Target, a glutaredoxin family protein from Treponema putidum: MKFDMDKIRIEVYTMTTCPHCPPVKAYCEDLPCSKVFFDETDPQFEERAKKLGVEWVPVVFVFSDKGERLGKYSSVEELKEAGF

Starting antibody Fv: VH: QVQLQQSDAELVKPGASVKISCKASGYSTTFLWAHWAKQKPEQGLEWIGYIDLESGGSKYNEKFKGKATLTADKSSSTAYMQLNSLTSEDSAVYFCKRFLLPHWGQGTTLTVSS VL: DIQMTQSPASLSVSVGETVTITCRASENVDNDLAWYQQKQGKSPQLLVYAASNLEDGVPSRFSGSGSGTQYSLKINSLQSEDFGSYYCQHNYDGIYTFGGGTRLEIK

Backbone model:
Amino acid sequence: MKFDMDKIRIEVYTMTTCPHCPPVKAYCEDLPCSKVFFDETDPQFEERAKKLGVEWVPVVFVFSDKGERLGKYSSVEELKEAGF
Amino acid sequence: QVQLQQSDAELVKPGASVKISCKASGYSTTFLWAHWAKQKPEQGLEWIGYIDLESGGSKYNEKFKGKATLTADKSSSTAYMQLNSLTSEDSAVYFCKRFLLPHWGQGTTLTVSS
Amino acid sequence: DIQMTQSPASLSVSVGETVTITCRASENVDNDLAWYQQKQGKSPQLLVYAASNLEDGVPSRFSGSGSGTQYSLKINSLQSEDFGSYYCQHNYDGIYTFGGGTRLEIK
């Protein structure tokens, strides 16, 4: 399914020591949508991650402009399959 | 690289208490919740609970309320689990895991023997 | 609470065979499922996270699949070092739920 990039916002969760995180972060950086990146240097990182049920990184959440969670992806491959 | 180090094996008598530890090095303590699990010989893994090292808040599997008490020292990035009123049913390996880390600690073997 | 039913409980196979282990959840777990390998006397080691993603350093003969309530770990061309126990694990709201485990033994 292809998303309307003007009507979504993504949140990207990574850790600076995570070897799988750089490719996902780089891929999302180039996407033409609203985006925010969080890592463990953010003092709110654990609280945000827990509210979303994050147990591992990387993970990308897709939200509608109304805040509805539309998707959750853990790799560049998963993002491509979803139409990103 | 984060390292998890659990305290050494314990041999204790029934009715005693024991306090085991899980120290993380290489990360800030403010984001590393500590989870604990129990594994009896030749049995599966059973979640005990977690503690938030920053706030001291905790959550327990109902089965372990009253048996386990979770505490932490955030300045040393160390989580603790105290097990009370020990019986032979408490003989197990106890593992810790920190939030978002892929690895469990090496385990702490507890033997409760008369 | 979510129940995780893992099968089979044990399996006796030869080197070179292909193995599939399954984990069924009592409700949708939204791919929040991991697979661990545990050798005798050792801690659990992460193999697969988020249902289908291999942890760094895990051989490509391992693969995870599934969605919703049904998940599988597949080991192609089993090697001698693959014998041991395997567990699925789900995380919800800080609560860990483990499958009952699968003991994989040499035939």

The site centres on a target helix carrying Phe45, Glu46, Ala49 and Lys50, and the following loop with Val54, Glu55 and Trp56. Met15, His20, Arg69, Lys72 and Glu78 lie around them. Heavy-chain CDR-H3 meets both helix and loop, while the light chain packs against Trp56 and His20 and adds polar contacts.

Antibody residues are prefixed H: or L: and numbered sequentially along each chain; target residues have no prefix. All structures and outcomes here are computational predictions, with no experimental check. Each design is made from, and compared with, the best one so far, called the template.

## Design 1: H:Phe31→Arg

This CDR-H1 mutation is predicted to be harmless. Phenylalanine packs against Met15 and hydrogen-bonds to Glu46 through its backbone, whereas arginine only grazes Glu46. A new salt bridge between L:Asp30 and Lys72 may offset the loss. The template stays as it is.

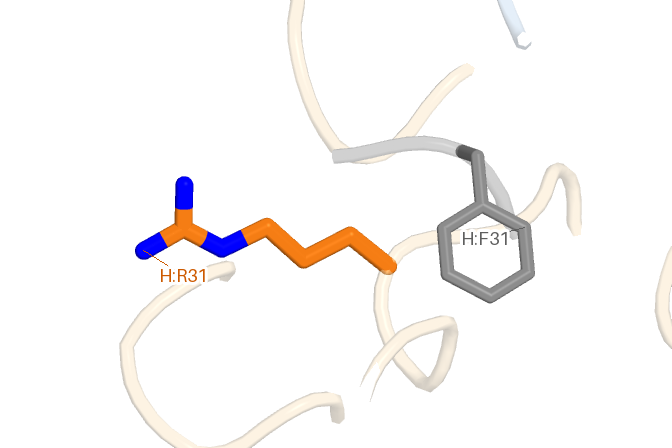
H:Phe31→Arg with the old binder laid onto the new pose, old side chain gray and new orange; no target residue (blue in these close-ups) is near enough to draw. Each close-up shows one of several predicted models, with close polar atoms joined by dashes; a bond that most other predictions lack is treated as absent in the text.

## Design 2: L:Asn53→Pro

With proline at this CDR-L2 position, the modelled interface deteriorates. The asparagine hydrogen-bonds to Glu78, and the variant has no reliable placement on the target. Proline cannot donate a hydrogen bond and also constrains the backbone, either of which could be responsible.

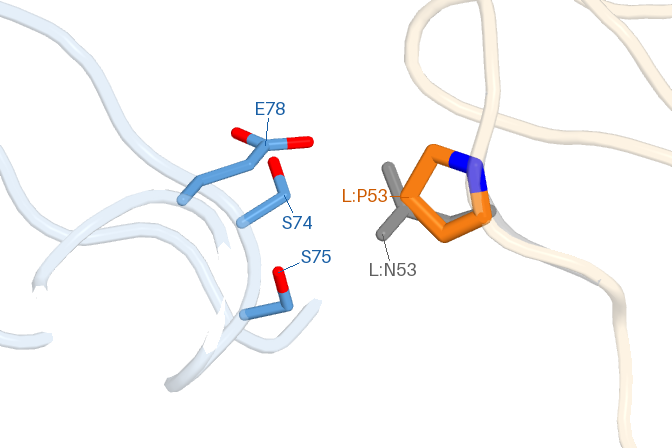
L:Asn53→Pro laid onto the template's pose, beside Ser74, Ser75 and Glu78.

## Design 3: H:Phe99→Leu/L:Tyr96→Leu

The pair is predicted to be harmful. In the template, H:Phe99 of CDR-H3 lies against Glu46, Ala49 and Val54, while L:Tyr96 of CDR-L3 packs on Glu55 and hydrogen-bonds to it. The leucines remove two rings and a hydroxyl, and no convincing pose remains. This design alone cannot apportion the blame.

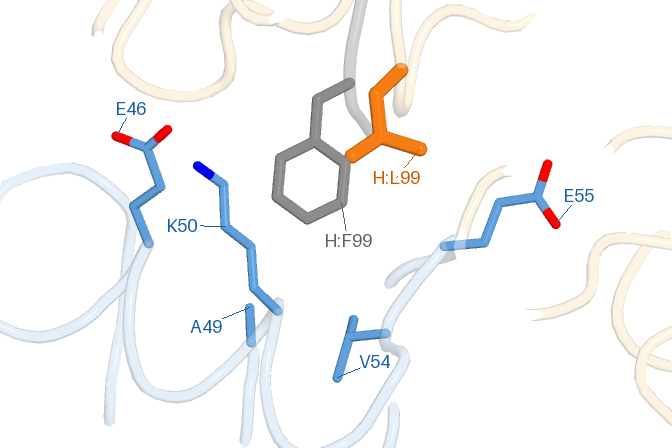
H:Phe99→Leu among Glu46, Ala49, Lys50, Val54 and Glu55.

## Design 4: H:Leu32→Val

The modelled interface deteriorates sharply, and the antibody's position becomes uncertain. H:Leu32 in CDR-H1 hydrogen-bonds to Glu46 through its backbone, which valine could also do, so the contact does not explain the result. A shorter, β-branched side chain may support the loop differently.

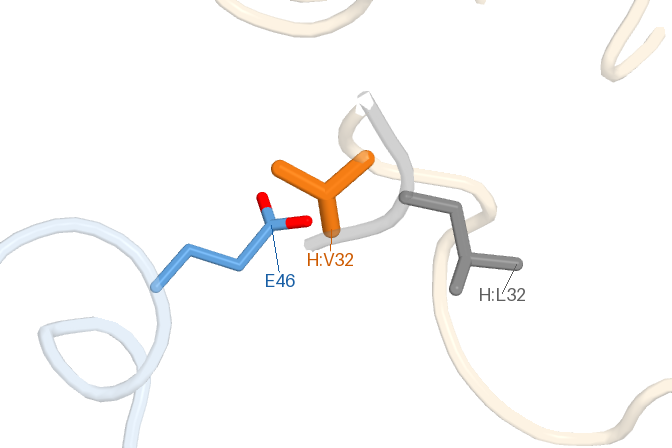
H:Leu32→Val laid onto the template's pose, next to Glu46.

## Design 5: H:Tyr27→Arg

This swap is predicted to be harmless, and the template is kept. Neither side chain holds a steady contact with the target, which may be why this part of CDR-H1 accepts a charge in place of a ring.

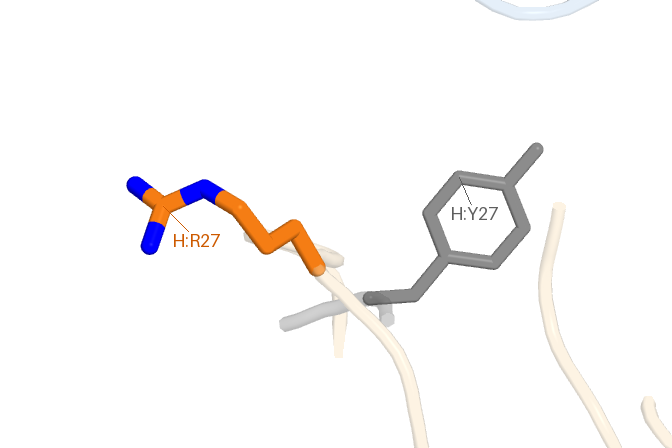
H:Tyr27→Arg with the old binder laid onto the new pose, with no target residue in range.

## Design 6: H:Thr29→Asn

The modelled interface improves, and this design becomes the template. Neither residue touches the target consistently, so the effect is probably indirect, perhaps through the shape of CDR-H1. Elsewhere, H:Leu100 gains packing on Glu46 and L:Asp30 forms a salt bridge with Lys72, while L:Asn91 stops packing on Glu55. The same bridge appears in design 1 without a net benefit, so these shifts are not a clear explanation.

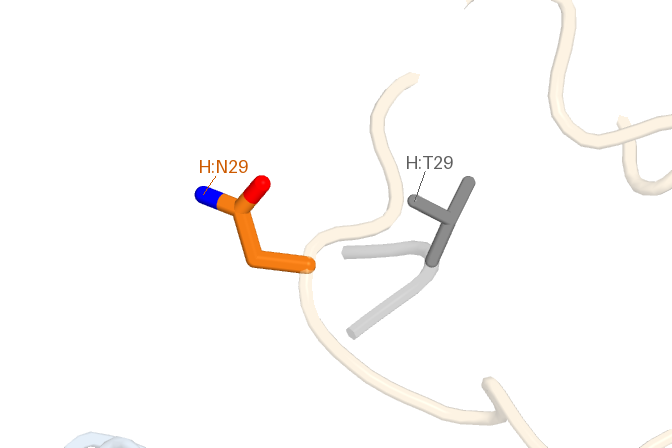
H:Thr29→Asn, with no target residue close enough to show.

## Design 7: H:Thr30→Ile/H:Leu100→Pro

Together these mutations are predicted to be harmful. Isoleucine in CDR-H1 keeps threonine's contact with Glu40 and adds Met15. In CDR-H3, however, leucine spans Met15, Phe45, Glu46, Ala49 and Glu55, and proline reaches only Met15. H:Phe31 also leaves Met15, and both CDR-H1 backbone hydrogen bonds to Glu46 disappear. Proline is the likelier cause, though it is not tested alone.

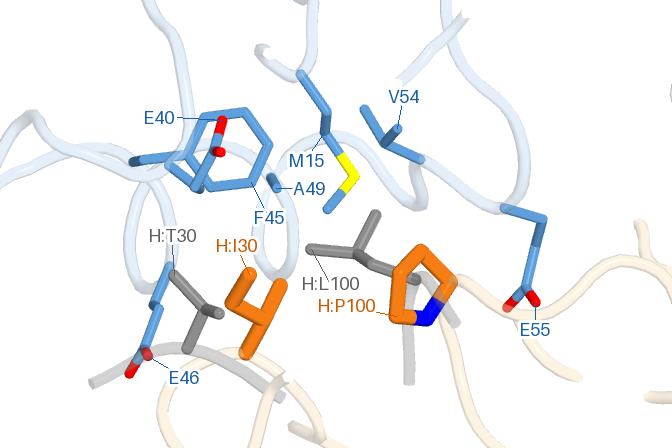
H:Thr30→Ile/H:Leu100→Pro with Met15, Glu40, Phe45, Glu46, Ala49, Val54 and Glu55.

## Design 8: H:Phe99→Leu

With this mutation on its own, the modelled interface deteriorates. In the current template the ring touches Ala49, Lys50, Val54 and Glu55. Leucine retains only Glu55, and neighbouring H:Leu100 loses Glu46. The smaller side chain seems to leave the space between the target's helix and loop underfilled.

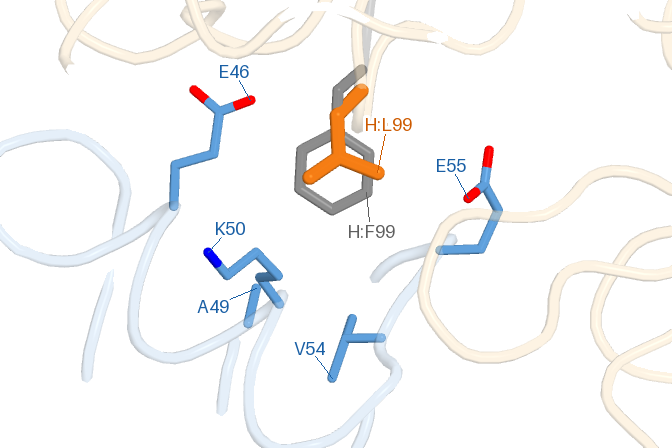
H:Phe99→Leu facing Glu46, Ala49, Lys50, Val54 and Glu55.

## Design 9: H:Phe99→Ile

Isoleucine is predicted to be harmless, leaving the template unchanged. Like leucine, it keeps only Glu55, and H:Leu100 again loses Glu46. This time, though, H:Leu100 gains packing on Val54 and a backbone-to-backbone hydrogen bond with Glu55, and H:Thr30 meets Glu46. These gains plausibly make up for the missing ring.

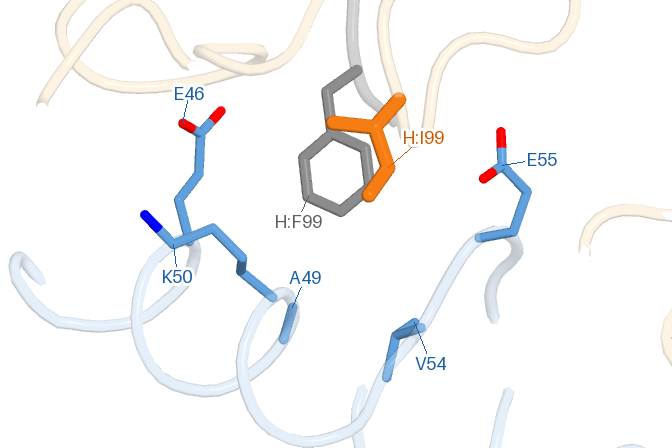
H:Phe99→Ile near Glu46, Ala49, Lys50, Val54 and Glu55.

## Design 10: H:Tyr50→Gln/L:Asn91→Ile

The modelled interface holds level, so neither mutation is adopted. H:Tyr50 in CDR-H2 only brushes Lys50 in this template, and glutamine makes no lasting contact. In CDR-L3, isoleucine trades asparagine's hydrogen bond to Glu55 for packing on Glu55 and Trp56. That nonpolar contact may balance the other losses, which include the H:Lys97 salt bridge to Glu55 and some CDR-H3 packing.

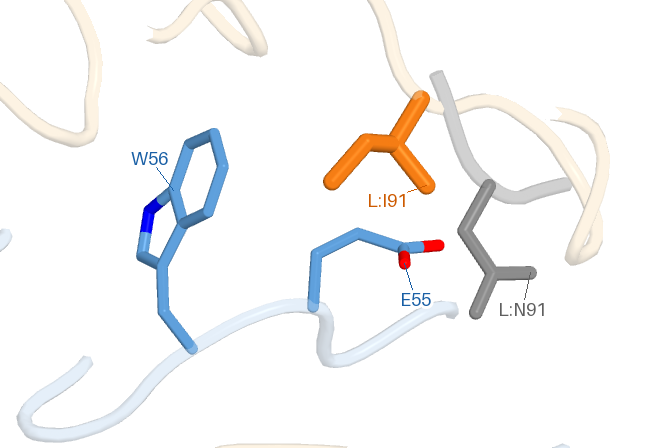
L:Asn91→Ile beside Glu55 and Trp56.

## Design 11: H:Leu100→Val/L:Asn53→Phe

This combination is predicted to be very harmful. Valine shortens the side chain that reaches Met15 and Phe45, and phenylalanine cannot reproduce asparagine's hydrogen bond to Glu78. The antibody no longer settles into a dependable pose, and either mutation or both could be the cause.

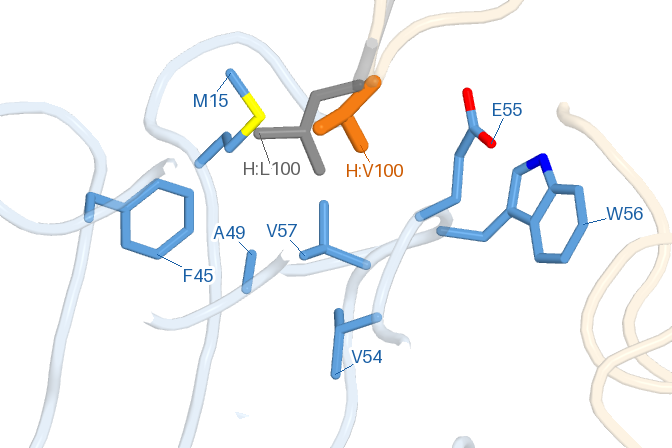
H:Leu100→Val laid onto the template's pose, with Met15, Phe45, Ala49 and Val54 through Val57.

## Design 12: H:Leu32→Asp

Aspartate makes the modelled interface deteriorate badly, leaving no trustworthy pose. In this template the leucine packs on Glu46 as well as hydrogen-bonding to it through the backbone. A carboxylate there could repel the glutamate, but neutral valine is also damaging, so losing leucine's shape may matter as much as charge.

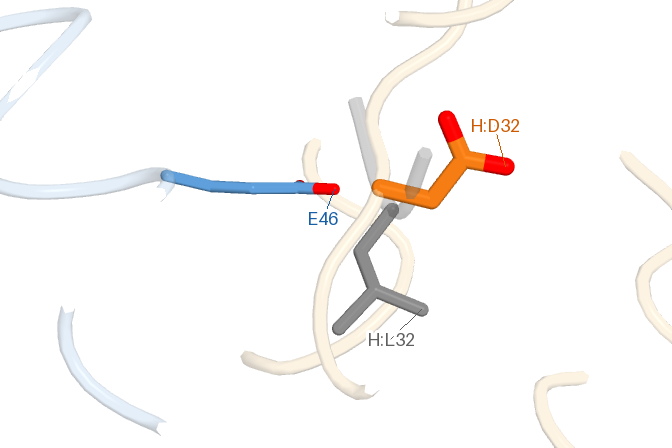
H:Leu32→Asp laid onto the template's pose, beside Glu46.

## Design 13: H:Leu32→Val/H:Phe99→Gly

The two mutations are predicted to be harmful. Valine still packs on Glu46 but lacks the backbone hydrogen bond, and glycine gives up all of the ring's contacts. The pose shifts: H:Phe31 loses Met15 and Glu46, H:Asp52 approaches the like-charged Glu46, and H:Leu100 picks up Val54 and a backbone hydrogen bond to Val57. The contacts do not explain why the penalty is milder than for valine alone on the earlier template.

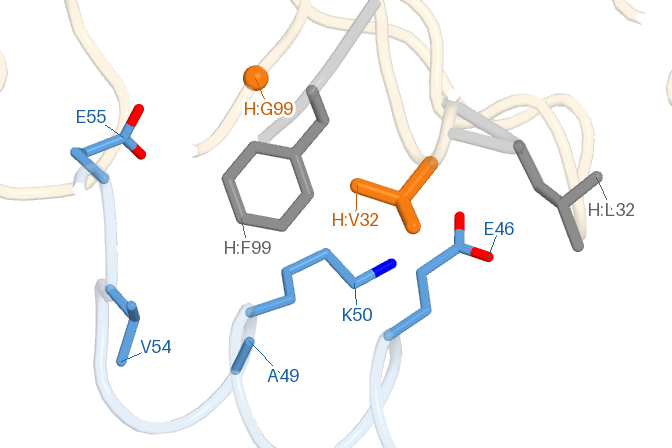
H:Leu32→Val/H:Phe99→Gly with Glu46, Ala49, Lys50, Val54 and Glu55.

## Design 14: H:Leu100→Glu

Here the modelled interface deteriorates severely, and the antibody cannot be placed with confidence. Leucine sits against nonpolar Met15, Phe45 and Ala49, flanked by Glu46 and Glu55. Glutamate would bury a negative charge near two others, a likely reason for the poor fit.

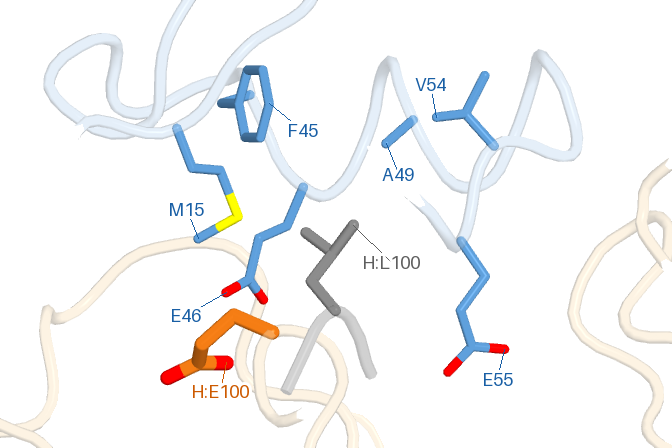
H:Leu100→Glu laid onto the template's pose, among Met15, Phe45, Glu46, Ala49, Val54 and Glu55.

## Design 15: L:Asn91→Ser/L:Gly94→Leu

These CDR-L3 mutations are predicted to be helpful, and both enter the template. Serine packs on Glu55 where asparagine made a hydrogen bond. Glycine hardly reaches Lys50, but leucine lies against Lys50, Gly53 and Glu55. Framework L:Leu46 also meets Trp56, while H:Leu100 loses Glu46. Leucine's added surface is an appealing explanation, although the two effects are not separated.

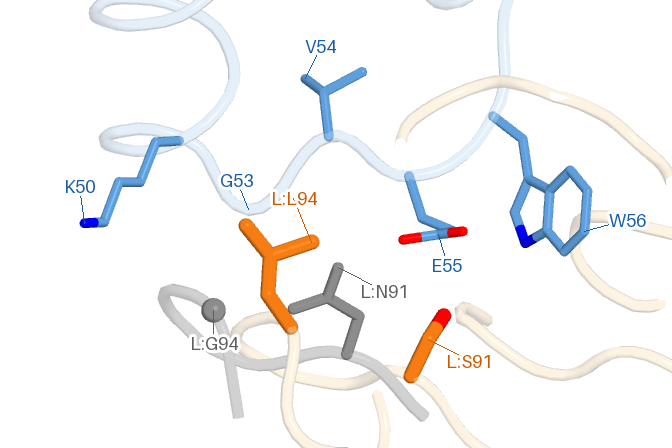
L:Asn91→Ser/L:Gly94→Leu with Lys50, Gly53, Val54, Glu55 and Trp56.

## Design 16: L:Asn53→Arg

The modelled interface deteriorates with arginine. Its charge might seem suited to Glu78, asparagine's partner, but it packs on and hydrogen-bonds to His20 instead. Meanwhile L:Tyr49 loses its packing on His20, and L:Asp56 its backbone hydrogen bond to the same residue. The long side chain appears to abandon one partner and crowd its neighbours off another.

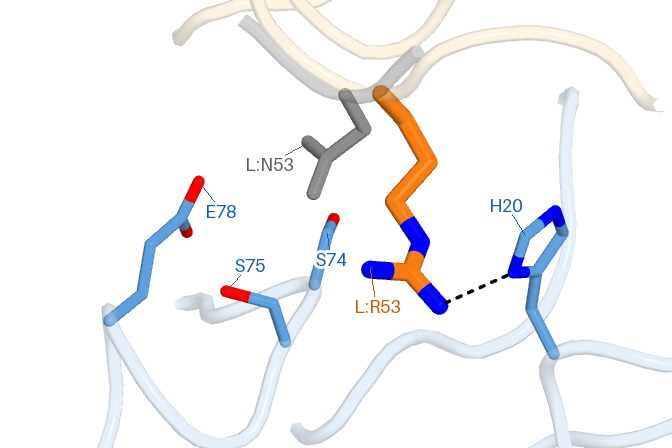
L:Asn53→Arg with His20, Ser74, Ser75 and Glu78.

## Design 17: H:Phe99→Trp

Tryptophan is predicted to be very helpful and is carried into the template. Phenylalanine here packs on Glu46, Ala49 and Val54. The larger indole covers Glu46, Ala49 and Lys50 and hydrogen-bonds to the Val54 backbone, which a phenyl ring cannot do. H:Leu100 also gains packing on Val54. This better fit apparently outweighs the loss of both CDR-H1 backbone hydrogen bonds to Glu46 and the approach of H:Asp52 to that same acid.

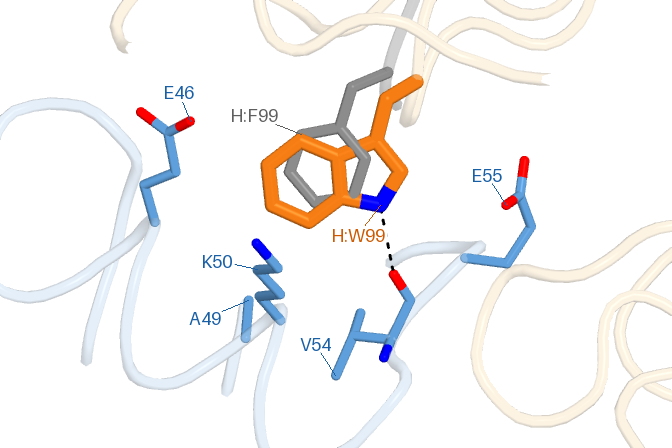
H:Phe99→Trp against Glu46, Ala49, Lys50, Val54 and Glu55.

## Design 18: L:Asp32→Gly/L:Leu94→Val

The modelled interface deteriorates greatly, and the template stands. In CDR-L1, glycine removes aspartate's salt bridge to Lys72 and just skims Trp56. In CDR-L3, valine gives up leucine's packing on Gly53 and Glu55 and scarcely reaches Lys50. L:Ser91 gains a hydrogen bond to Glu55, apparently too little to cover the two losses, whose separate costs are unknown.

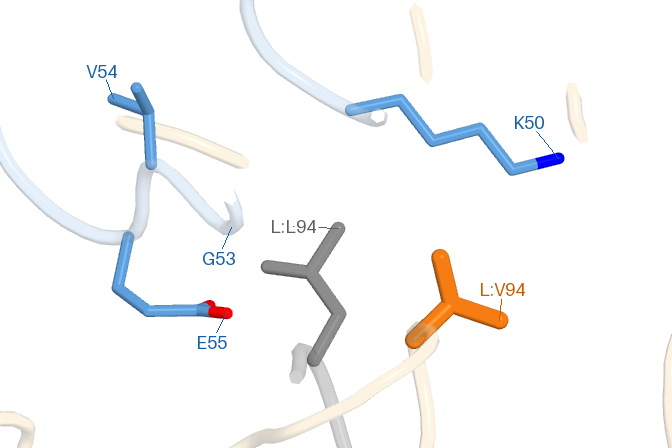
L:Leu94→Val near Lys50, Gly53, Val54 and Glu55.

## What the target wants

The best overall is design 17, which carries H:Thr29→Asn/H:Phe99→Trp/L:Asn91→Ser/L:Gly94→Leu. Its interface is confidently modelled and is predicted to be far better than the starting one.

Final antibody Fv: VH: QVQLQQSDAELVKPGASVKISCKASGYSNTFLWAHWAKQKPEQGLEWIGYIDLESGGSKYNEKFKGKATLTADKSSSTAYMQLNSLTSEDSAVYFCKRWLLPHWGQGTTLTVSS VL: DIQMTQSPASLSVSVGETVTITCRASENVDNDLAWYQQKQGKSPQLLVYAASNLEDGVPSRFSGSGSGTQYSLKINSLQSEDFGSYYCQHSYDLIYTFGGGTRLEIK

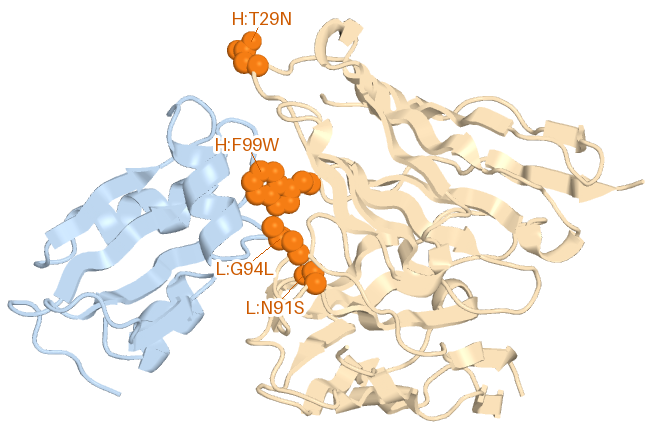
The final complex, target pale blue and binder pale orange, with side chains that differ from the start as orange spheres.

The predictions favor a well-filled core in CDR-H3. Position H:99 does best with tryptophan, which covers the helix and hydrogen-bonds to the Val54 backbone. Isoleucine only matches phenylalanine, and leucine falls short. H:100 favors leucine against Met15 and Phase45's nonpolar surface. In CDR-H1, leucine is preferred at H:32 and asparagine at H:29, though the contacts do not fully explain either.

On the light chain, the predictions favor leucine at L:94 along Lys50, Gly53 and Glu55, paired with serine at L:91. They also favor asparagine at L:53, a short hydrogen-bond donor for Glu78 that leaves room around His20. In the final model, L:Asp30 pairs with Arg69 and Lys72, L:Asp32 with Lys72, and H:Lys97 and L:Tyr96 with Glu55, while L:Tyr49 packs on His20 and Trp56. None of these is tested alone.

The models argue against acidic side chains at H:32 or H:100, close to the target's glutamates, and against proline or arginine at L:53. Shortening H:Leu32 is also disfavored, and every design that trims H:Leu100 or L:Leu94 fares worse, although always alongside a second mutation.